# Designing a minibinder against a nuclear transport factor 2 family protein

The target is a nuclear transport factor 2 family protein from Actinomycetes.

Target sequence: MNSVNSALQRARAGMREHLPAERQDWTGGEEDAGTRELVRRFTDASVATDIDGLAALLRDDVRCSMPPTPGLRVGRDAVVNDWVSDGFERLKGLRAVQTSVNRQPAVAFYLWREQEGAYLPLTIDVLRVTGGAITEIVVFHDDQFPRLGLPERLPADGTE

Starting minibinder: SLIDENGNFSNEFVEEIVRQAMERIGGKRDAKLFMAAALEVAEELAKESGLSADIPNNSRVKFRLKIRFLQ

Structure prediction before any mutation:
């Protein structure tokens, strides 16, 4: 195993300390077409900054955390309030890469940076999906992108 | 108020941090320089208000500051 794979394993181990137990995740999350479709809808709504579309994907008791900060948000309304307070609807130029973290579906978001002429890392959202709804979101920051082997930038997509 | 009902720093507090941080860095569009200045401002304002200044470990505050800068 080369040094890149070793670094990814260490990063994933560190992230596991902040993620749900692996067995419960697999039992509660489905690795089928329904899960992939929900992740796609989450990705599309996020890139479109469509908070109503995002809210529709959440279970009413969804849990959201942003490690290493303690503090769990519980409930669809609380999570949506956080997104509004974060300024999510004002973001322009989000792009997404679907991936996985510790065998859970995840979406890595990049934001257009005009001064850089590129999309730069923003967050990685790790999702738990149960019964056709998102039941947990764990959000990691851009400093984890290199440890996960994700691109540190994406080029312009050729549209203006 | 500095803290909203969810235990997060209020939008008004975040906006003031951004304003002061941008002033300190002369409007430079350097993300690392901005974040260093913003965390200093946040710590100073929290101390003036009698709050814990554990801002460097508050992931949501840092995220809100970054979002404001990137807009």
């Amino acid at each position: 195993m080369n040094s890149v794979n070793s670094a990814l394993q260490r990063a994933r181990a560190g992230m596991r300390e902040h993620l749900p137990a692996e067995r419960q995740d697999w039992t509660g999350g489905e690795e089928d077409a329904g899960t992939r479709e929900l992740v796609r809808r989450f990705t599309d709504a996020s890139v479109a900054t469509d908070i109503d579309g995002l809210a529709a994907l959440l279970r009413d008791d969804v849990r959201c955390s942003m490690p290493p900060t303690p503090g769990l948000r519980v409930g669809r309304d609380a999570v949506v309030n956080d997104w509004v307070s974060d300024g999510f609807e004002r973001l322009k130029g989000l792009r997404a890469v679907q991936t996985s973290v510790n065998r859970q579906p995840a979406v890595a978001f990049y934001l257009w940076r005009e001064q850089e002429g590129a999309y730069l890392p923003l967050t990685i959202d790790v999702l738990r999906v149960t019964g056709g709804a998102i039941t947990e979101i764990v959000v990691f920051h851009d400093d984890q992108f290199p440890r996960l082997g994700l691109p540190e930038r994406l080029p312009a997509d050729g549209t203006e | 108020s500095l803290i909203d009902e969810n235990g997060n720093f209020s939008n008004e507090f975040v906006e003031e941090i951004v304003r002061q941080a941008m002033e300190r860095i002369g409007g430079k569009r350097d993300a690392k320089l901005f974040m260093a200045a913003a965390l200093e401002v946040a710590e100073e304002l929290a101390k003036e208000s009698g709050l814990s200044a554990d801002i460097p470990n508050n992931s949501r505050v840092k995220f809100r500051l970054k979002i404001r800068f990137l807009q």

Every structure here, and every gain, loss or lack of change in binding, is computed rather than measured.

## Design 1: N11D and R68L

Together, these mutations are predicted to diminish binding. Binder position 11, in helix 1, only grazes target Ser85 as either residue. In helix 3, Arg68 hydrogen-bonds to the backbone of target Ser85 and Asp86, which leucine's side chain cannot do, and binder Gln71 also loses its bond to target Arg90. These losses may explain the result, but neither mutation is isolated.

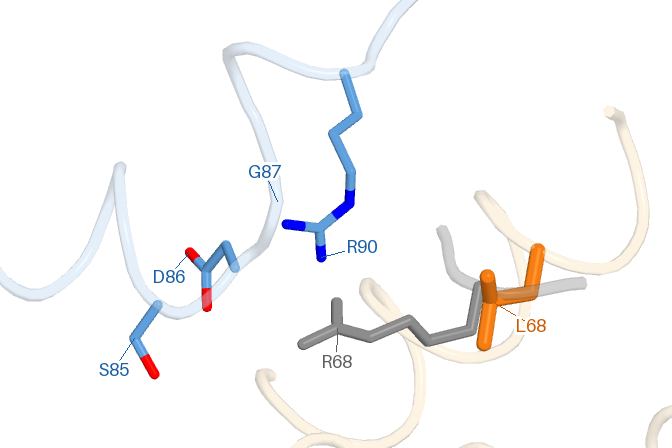
R68L near target Ser85, Asp86 and Arg90, with the old side chain gray, the new one orange and target residues blue. The close-ups each come from a single predicted structure, whose polar contacts are dashed; the description keeps to bonds found in a majority of the models.

## Design 2: R64N

Predicted binding is weaker with R64N. In the current lead, still the starting sequence, Arg64 of helix 3 rests against target Ser85 and Asp86. Asparagine may be too short to replace it, although the variant has no reliable pose to confirm this.

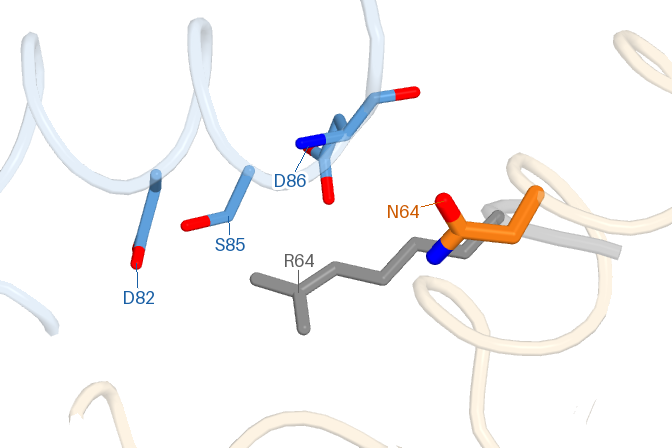
R64N beside target Asp82, Ser85 and Asp86.

## Design 3: R64W and R68K

Predicted affinity falls sharply with this pair. It replaces both arginines that meet target Ser85 and Asp86, one with a bulky ring and the other with a less versatile hydrogen-bond donor. The binder's placement becomes uncertain, leaving the cause unresolved.

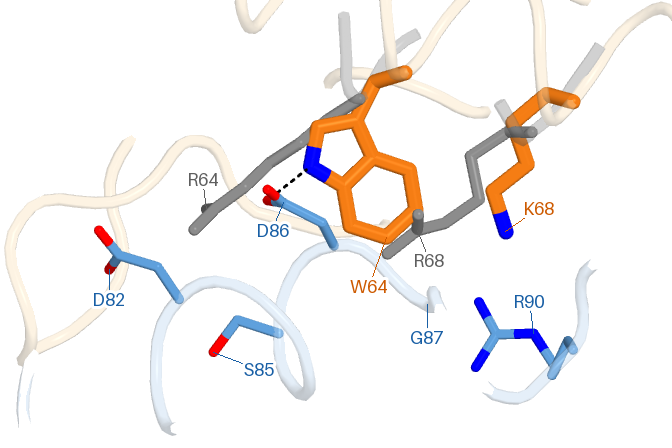
R64W and R68K with target Ser85, Asp86 and Arg90.

## Design 4: F63L and R64Q

These helix 3 mutations are predicted to boost binding greatly, and the design becomes the current lead. Phe63 touches target Met66, Asp86, Leu122, Thr123 and His141, whereas the smaller Leu63 settles on Leu122 and Thr123. Gln64 trades arginine's packing for a hydrogen bond to the target's Ser85 backbone.

Binder Asp4 and Asn8 also gain bonds to Ser85, and binder Asn6 now touches target Asn81, though binder Arg68 and Gln71 each give up hydrogen bonding. The pair may seat the helix and the N-terminal loop better, but the credit cannot be divided.

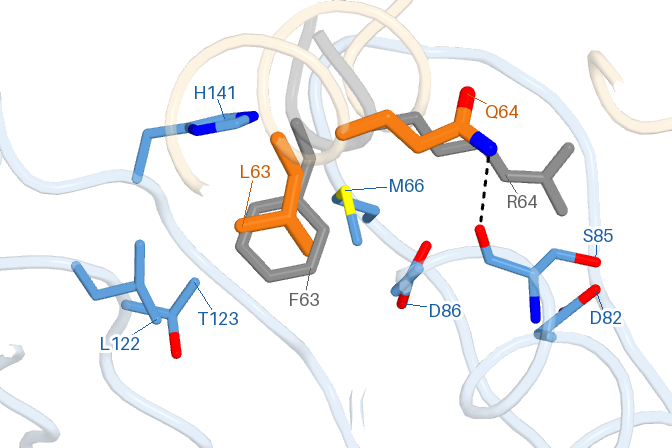
F63L and R64Q among target Met66, Ser85, Asp86, Leu122 and Thr123.

## Design 5: N6F and R68N

Predicted binding is much weaker, and the binder adopts a different pose. Loop residue Asn6 hydrogen-bonds to target Arg73 and Asp82, while Phe6 only skims the target around Arg73. Asn68 removes a like charge near target Arg90 and reaches Leu91 and the Lys92 backbone, apparently without compensating.

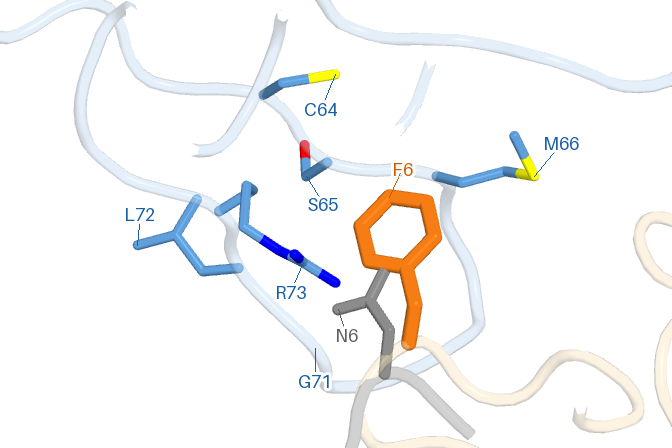
N6F near target Gly71, Leu72 and Arg73, with the earlier binder superimposed on the new pose.

## Design 6: R60L and R68D

Here predicted affinity falls steeply, and no dependable pose emerges. Arg60, in helix 3, packs against target Met66 and forms salt bridges with Asp82 and Asp86. Leucine cannot pair with these acids, a plausible cost, though Asp68 may also contribute.

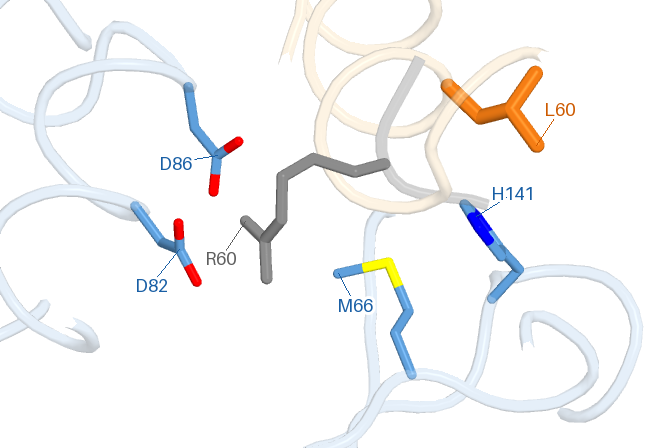
R60L near target Met66, Asp82 and Asp86, with the variant superimposed on the earlier pose.

## Design 7: N8S

Predicted binding is reduced by N8S. From the binder's N-terminal loop, Asn8 hydrogen-bonds to target Arg73, Asp82 and Ser85. Serine makes no lasting contact, probably because it is too short to span these partners.

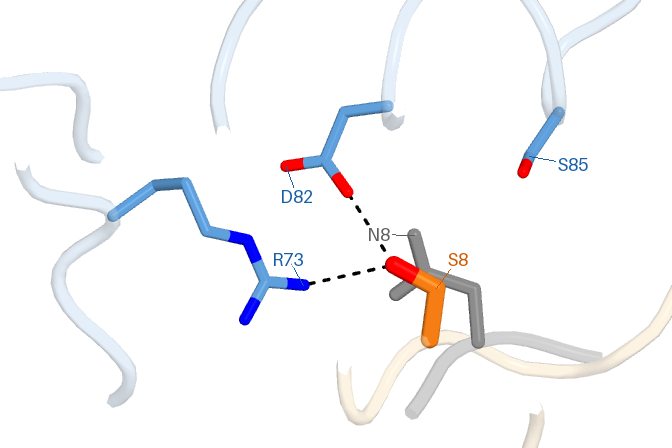
N8S with target Arg73, Asp82 and Ser85.

## Design 8: I67V

Predicted binding is essentially unchanged, so the current lead stays. In helix 3, valine loses isoleucine's contact with target Asp86 but still packs against Leu91 and Leu122. That hydrophobic contact seems to be the part that matters.

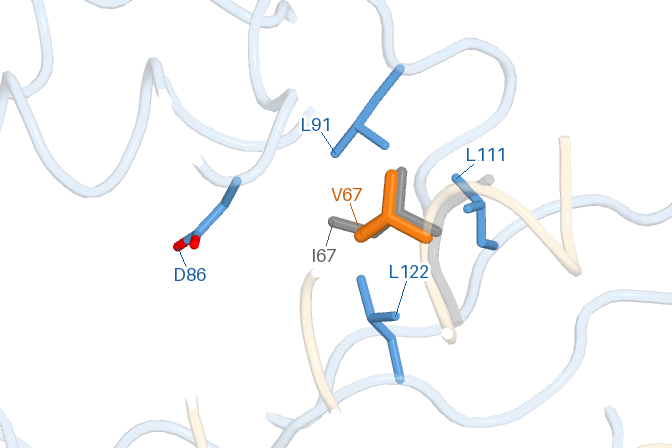
I67V against target Asp86, Leu91 and Leu122.

## Design 9: Q64I and Q71I

This pair is predicted to diminish binding severely. Gln64 and the C-terminal Gln71 hydrogen-bond to the target backbone at Ser85 and Lys92, respectively. Isoleucine side chains cannot make such bonds, but without a trustworthy pose this explanation remains tentative.

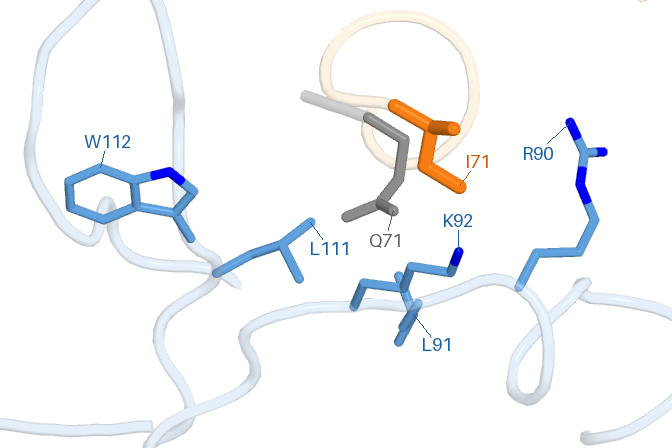
Q71I near target Leu91, Lys92 and Leu111.

## Design 10: K66T

Predicted affinity holds about level, and the mutation is not kept. Lys66, in helix 3, lies on target Leu122 and forms a salt bridge with Asp142; threonine merely brushes Leu122. A new salt bridge between binder Glu15 and target Arg90 may help offset the loss.

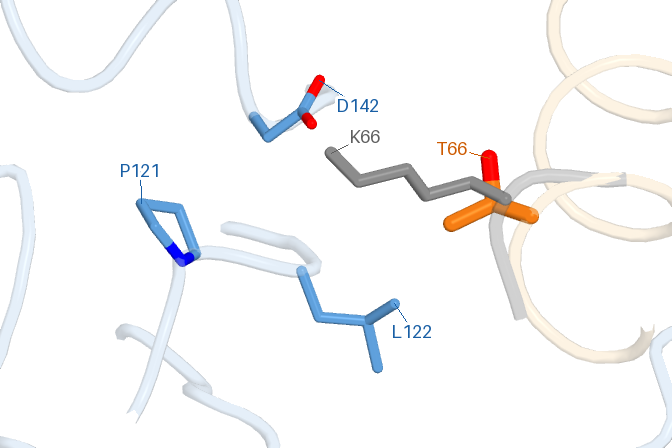
K66T beside target Leu122 and Asp142.

## Design 11: L70F

L70F leaves predicted binding about the same and is not carried forward. Both side chains reach from helix 3 to target Leu111, Arg113 and Leu120. This strand surface appears to accept a larger hydrophobic group without rewarding it.

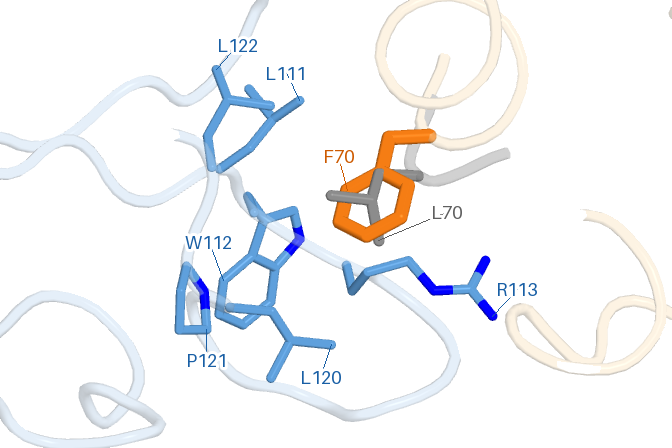
L70F against target Leu111, Arg113 and Leu120.

## Design 12: N6E

With N6E, predicted binding is far weaker. The binder's backbone bond to target Arg73 survives, but contacts with Asn81 and Asp82 disappear, as does the bond from binder Asp4 to target Ser85. Like phenylalanine, glutamate cannot stand in as a hydrogen-bond donor to Asp82, and its charge may add repulsion.

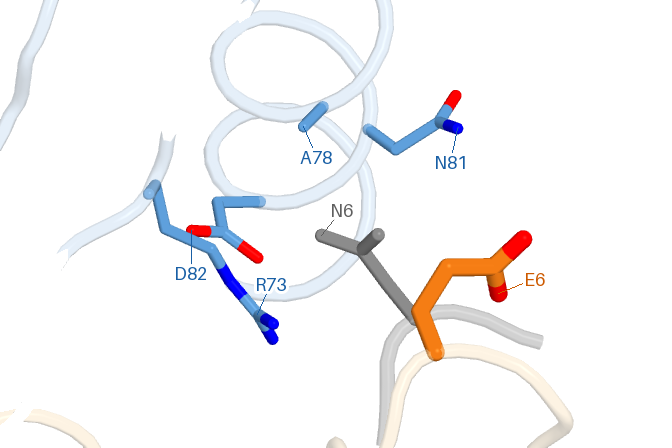
N6E with target Arg73, Asn81 and Asp82.

## Design 13: R60E

Predicted affinity falls markedly, and the pose becomes unreliable. The mutation puts a negative charge where arginine pairs with target Asp82 and Asp86, so repulsion probably replaces attraction.

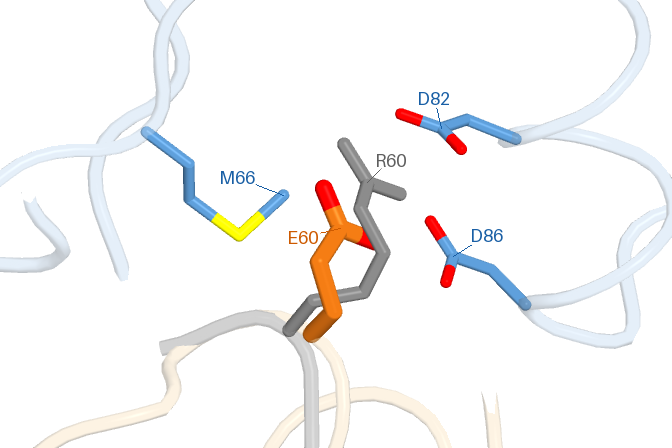
R60E facing target Met66, Asp82 and Asp86.

## Design 14: R60H

R60H is predicted to diminish binding. Histidine keeps the packing against target Met66, Asp82 and Asp86 and hydrogen-bonds to Asp86, but the salt bridges are gone. Being mostly neutral, it seems only a partial substitute, which fits the larger losses in the leucine and glutamate designs.

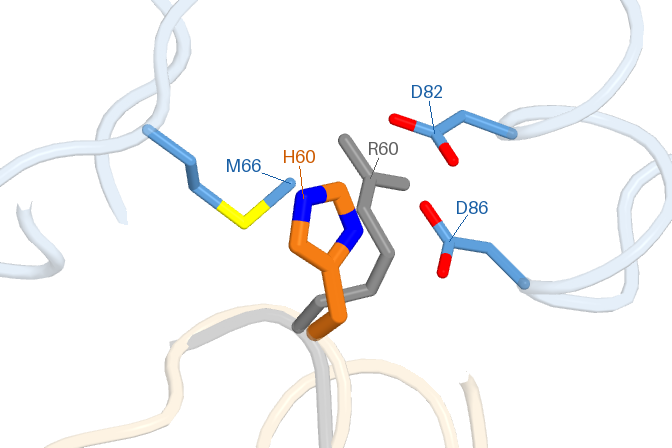
R60H beside target Met66, Asp82 and Asp86.

## Design 15: K66N

Predicted binding is greatly reduced. Asparagine hardly reaches target Leu122 or Asp142, and binder Gln71 loses its bond to the target's Lys92 backbone. Yet K66T also gives up the Asp142 salt bridge, and both variants gain the one from binder Glu15 to target Arg90. The contacts do not clearly explain the difference, though asparagine's poor helix propensity might contribute.

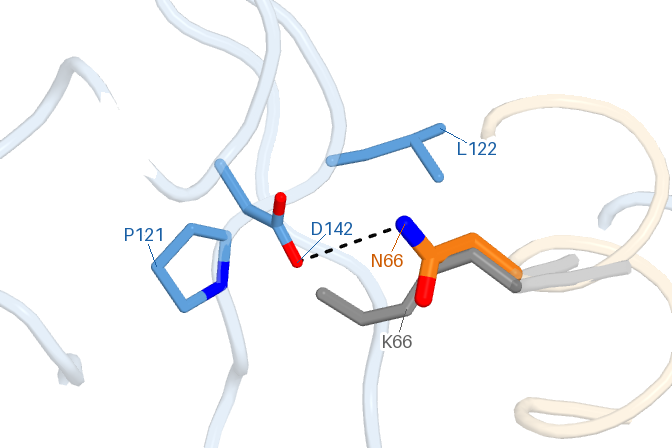
K66N near target Leu122 and Asp142.

## Design 16: R29N

Predicted binding is improved, making this design the current lead. Loop residue Arg29 bonds to target Arg113 through its backbone, but also brings positive charge close to it. Asn29 hydrogen-bonds to Arg113 and Glu116 while retaining the packing against Gln115. Relieved repulsion and the added bond probably account for the gain.

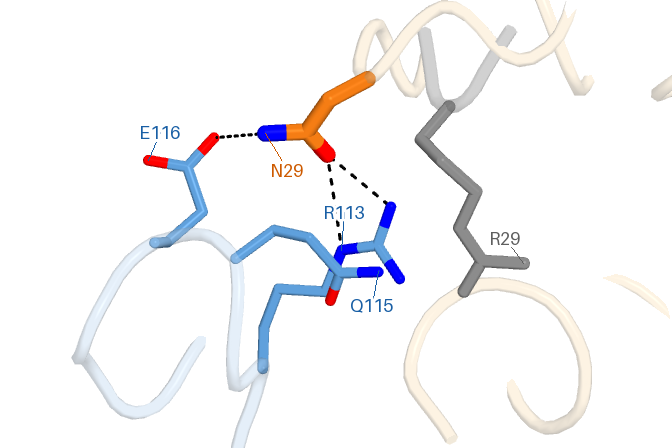
R29N with target Arg113, Gln115 and Glu116.

## Design 17: N8H and P56Y

Predicted binding is about unchanged, and neither mutation is kept. His8 retains the hydrogen bond to target Asp82 and packs against Asp82 and Ser85, but drops the bonds to Arg73 and Ser85. Unlike serine, it stays engaged. Binder loop position 56 makes no persistent contact as either residue.

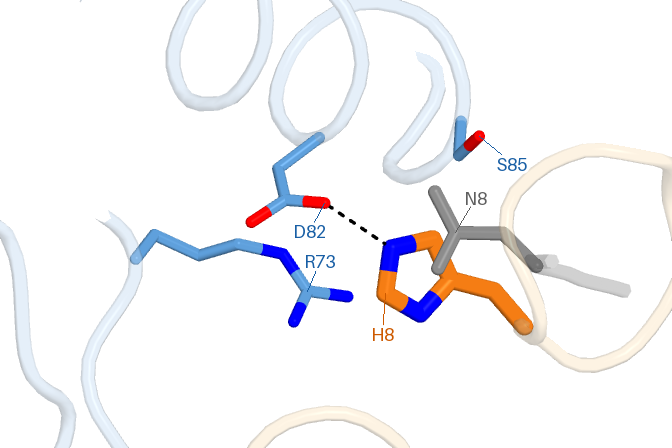
N8H beside target Arg73, Asp82 and Ser85.

## Design 18: N8H and K62R

Predicted affinity falls with this combination. His8 makes the same contacts as before, while Arg62 in helix 3 packs against target His141, which lysine only grazes. The contacts do not reveal whether K62R is costly or P56Y previously masked a cost of N8H.

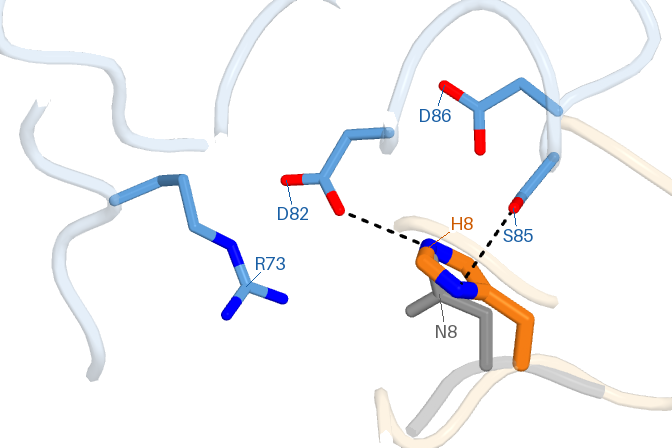
N8H among target Arg73, Asp82, Ser85 and Asp86.

## Design 19: A31R

A31R leaves predicted affinity roughly level and is not adopted. Ala31, in helix 2, has no stable target contact, whereas arginine bonds to the target's Pro121 backbone and forms a salt bridge with Asp142. Binder Ser59 and Leu63 meanwhile lose packing against target His141 and Thr123, respectively, perhaps cancelling the benefit.

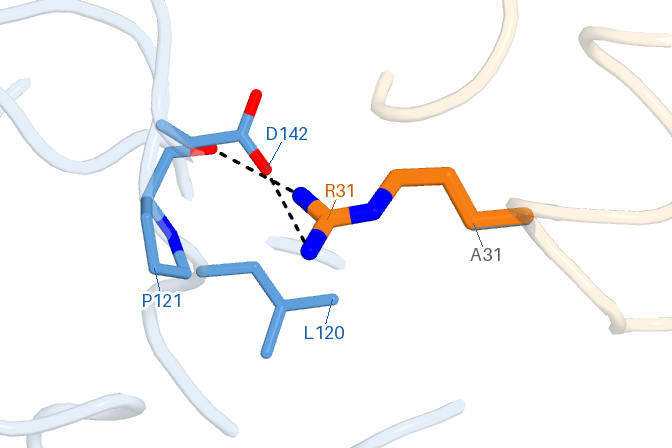
A31R near target Pro121 and Asp142.

## The final design

Design 16 is the best overall. It carries R29N, F63L and R64Q, and its predicted binding is far stronger than that of the starting sequence, with a confidently modelled interface.

Final sequence: SLIDENGNFSNEFVEEIVRQAMERIGGKNDAKLFMAAALEVAEELAKESGLSADIPNNSRVKLQLKIRFLQ

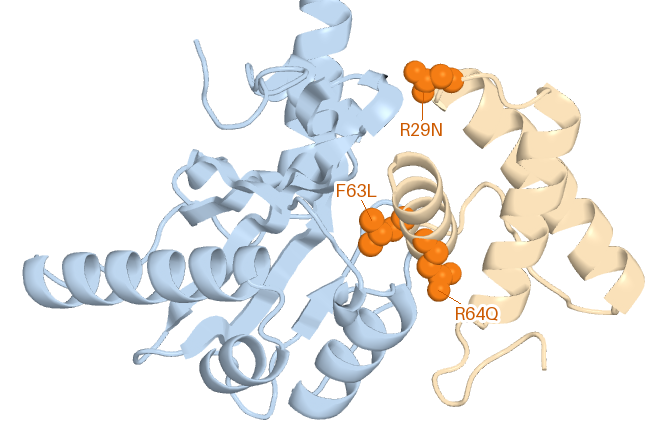
The final complex, with the target pale blue, the binder pale orange and side chains that differ from the start as orange spheres.

## What this target wants

The predictions favor a helix that combines charge pairing with hydrophobic packing. Binder position 60 calls for arginine against target Asp82 and Asp86. Leu63 and Gln64 are favored as a pair, with leucine on target Met66, Leu122 and Thr123 and glutamine bonding to the Ser85 backbone. Binder positions 67 and 70 suit hydrophobic side chains, with some latitude in size, against target Leu91, Leu122, Leu111 and Leu120. Binder Ser59, never varied, hydrogen-bonds to target Met66, Thr69 and His141.

In the binder's loops, the predictions favor neutral amides: Asn6 and Asn8 near target Arg73, Asp82 and Ser85, and Asn29 beside Arg113 and Glu116.

They argue against acids at binder positions 6 and 60, serine at 8, arginine at 29, and asparagine at 64 or 66. Every design replacing Arg68 has weaker predicted binding, though always alongside another mutation. Salt bridges to target Asp142 appear optional, since one can be removed or added with little predicted effect.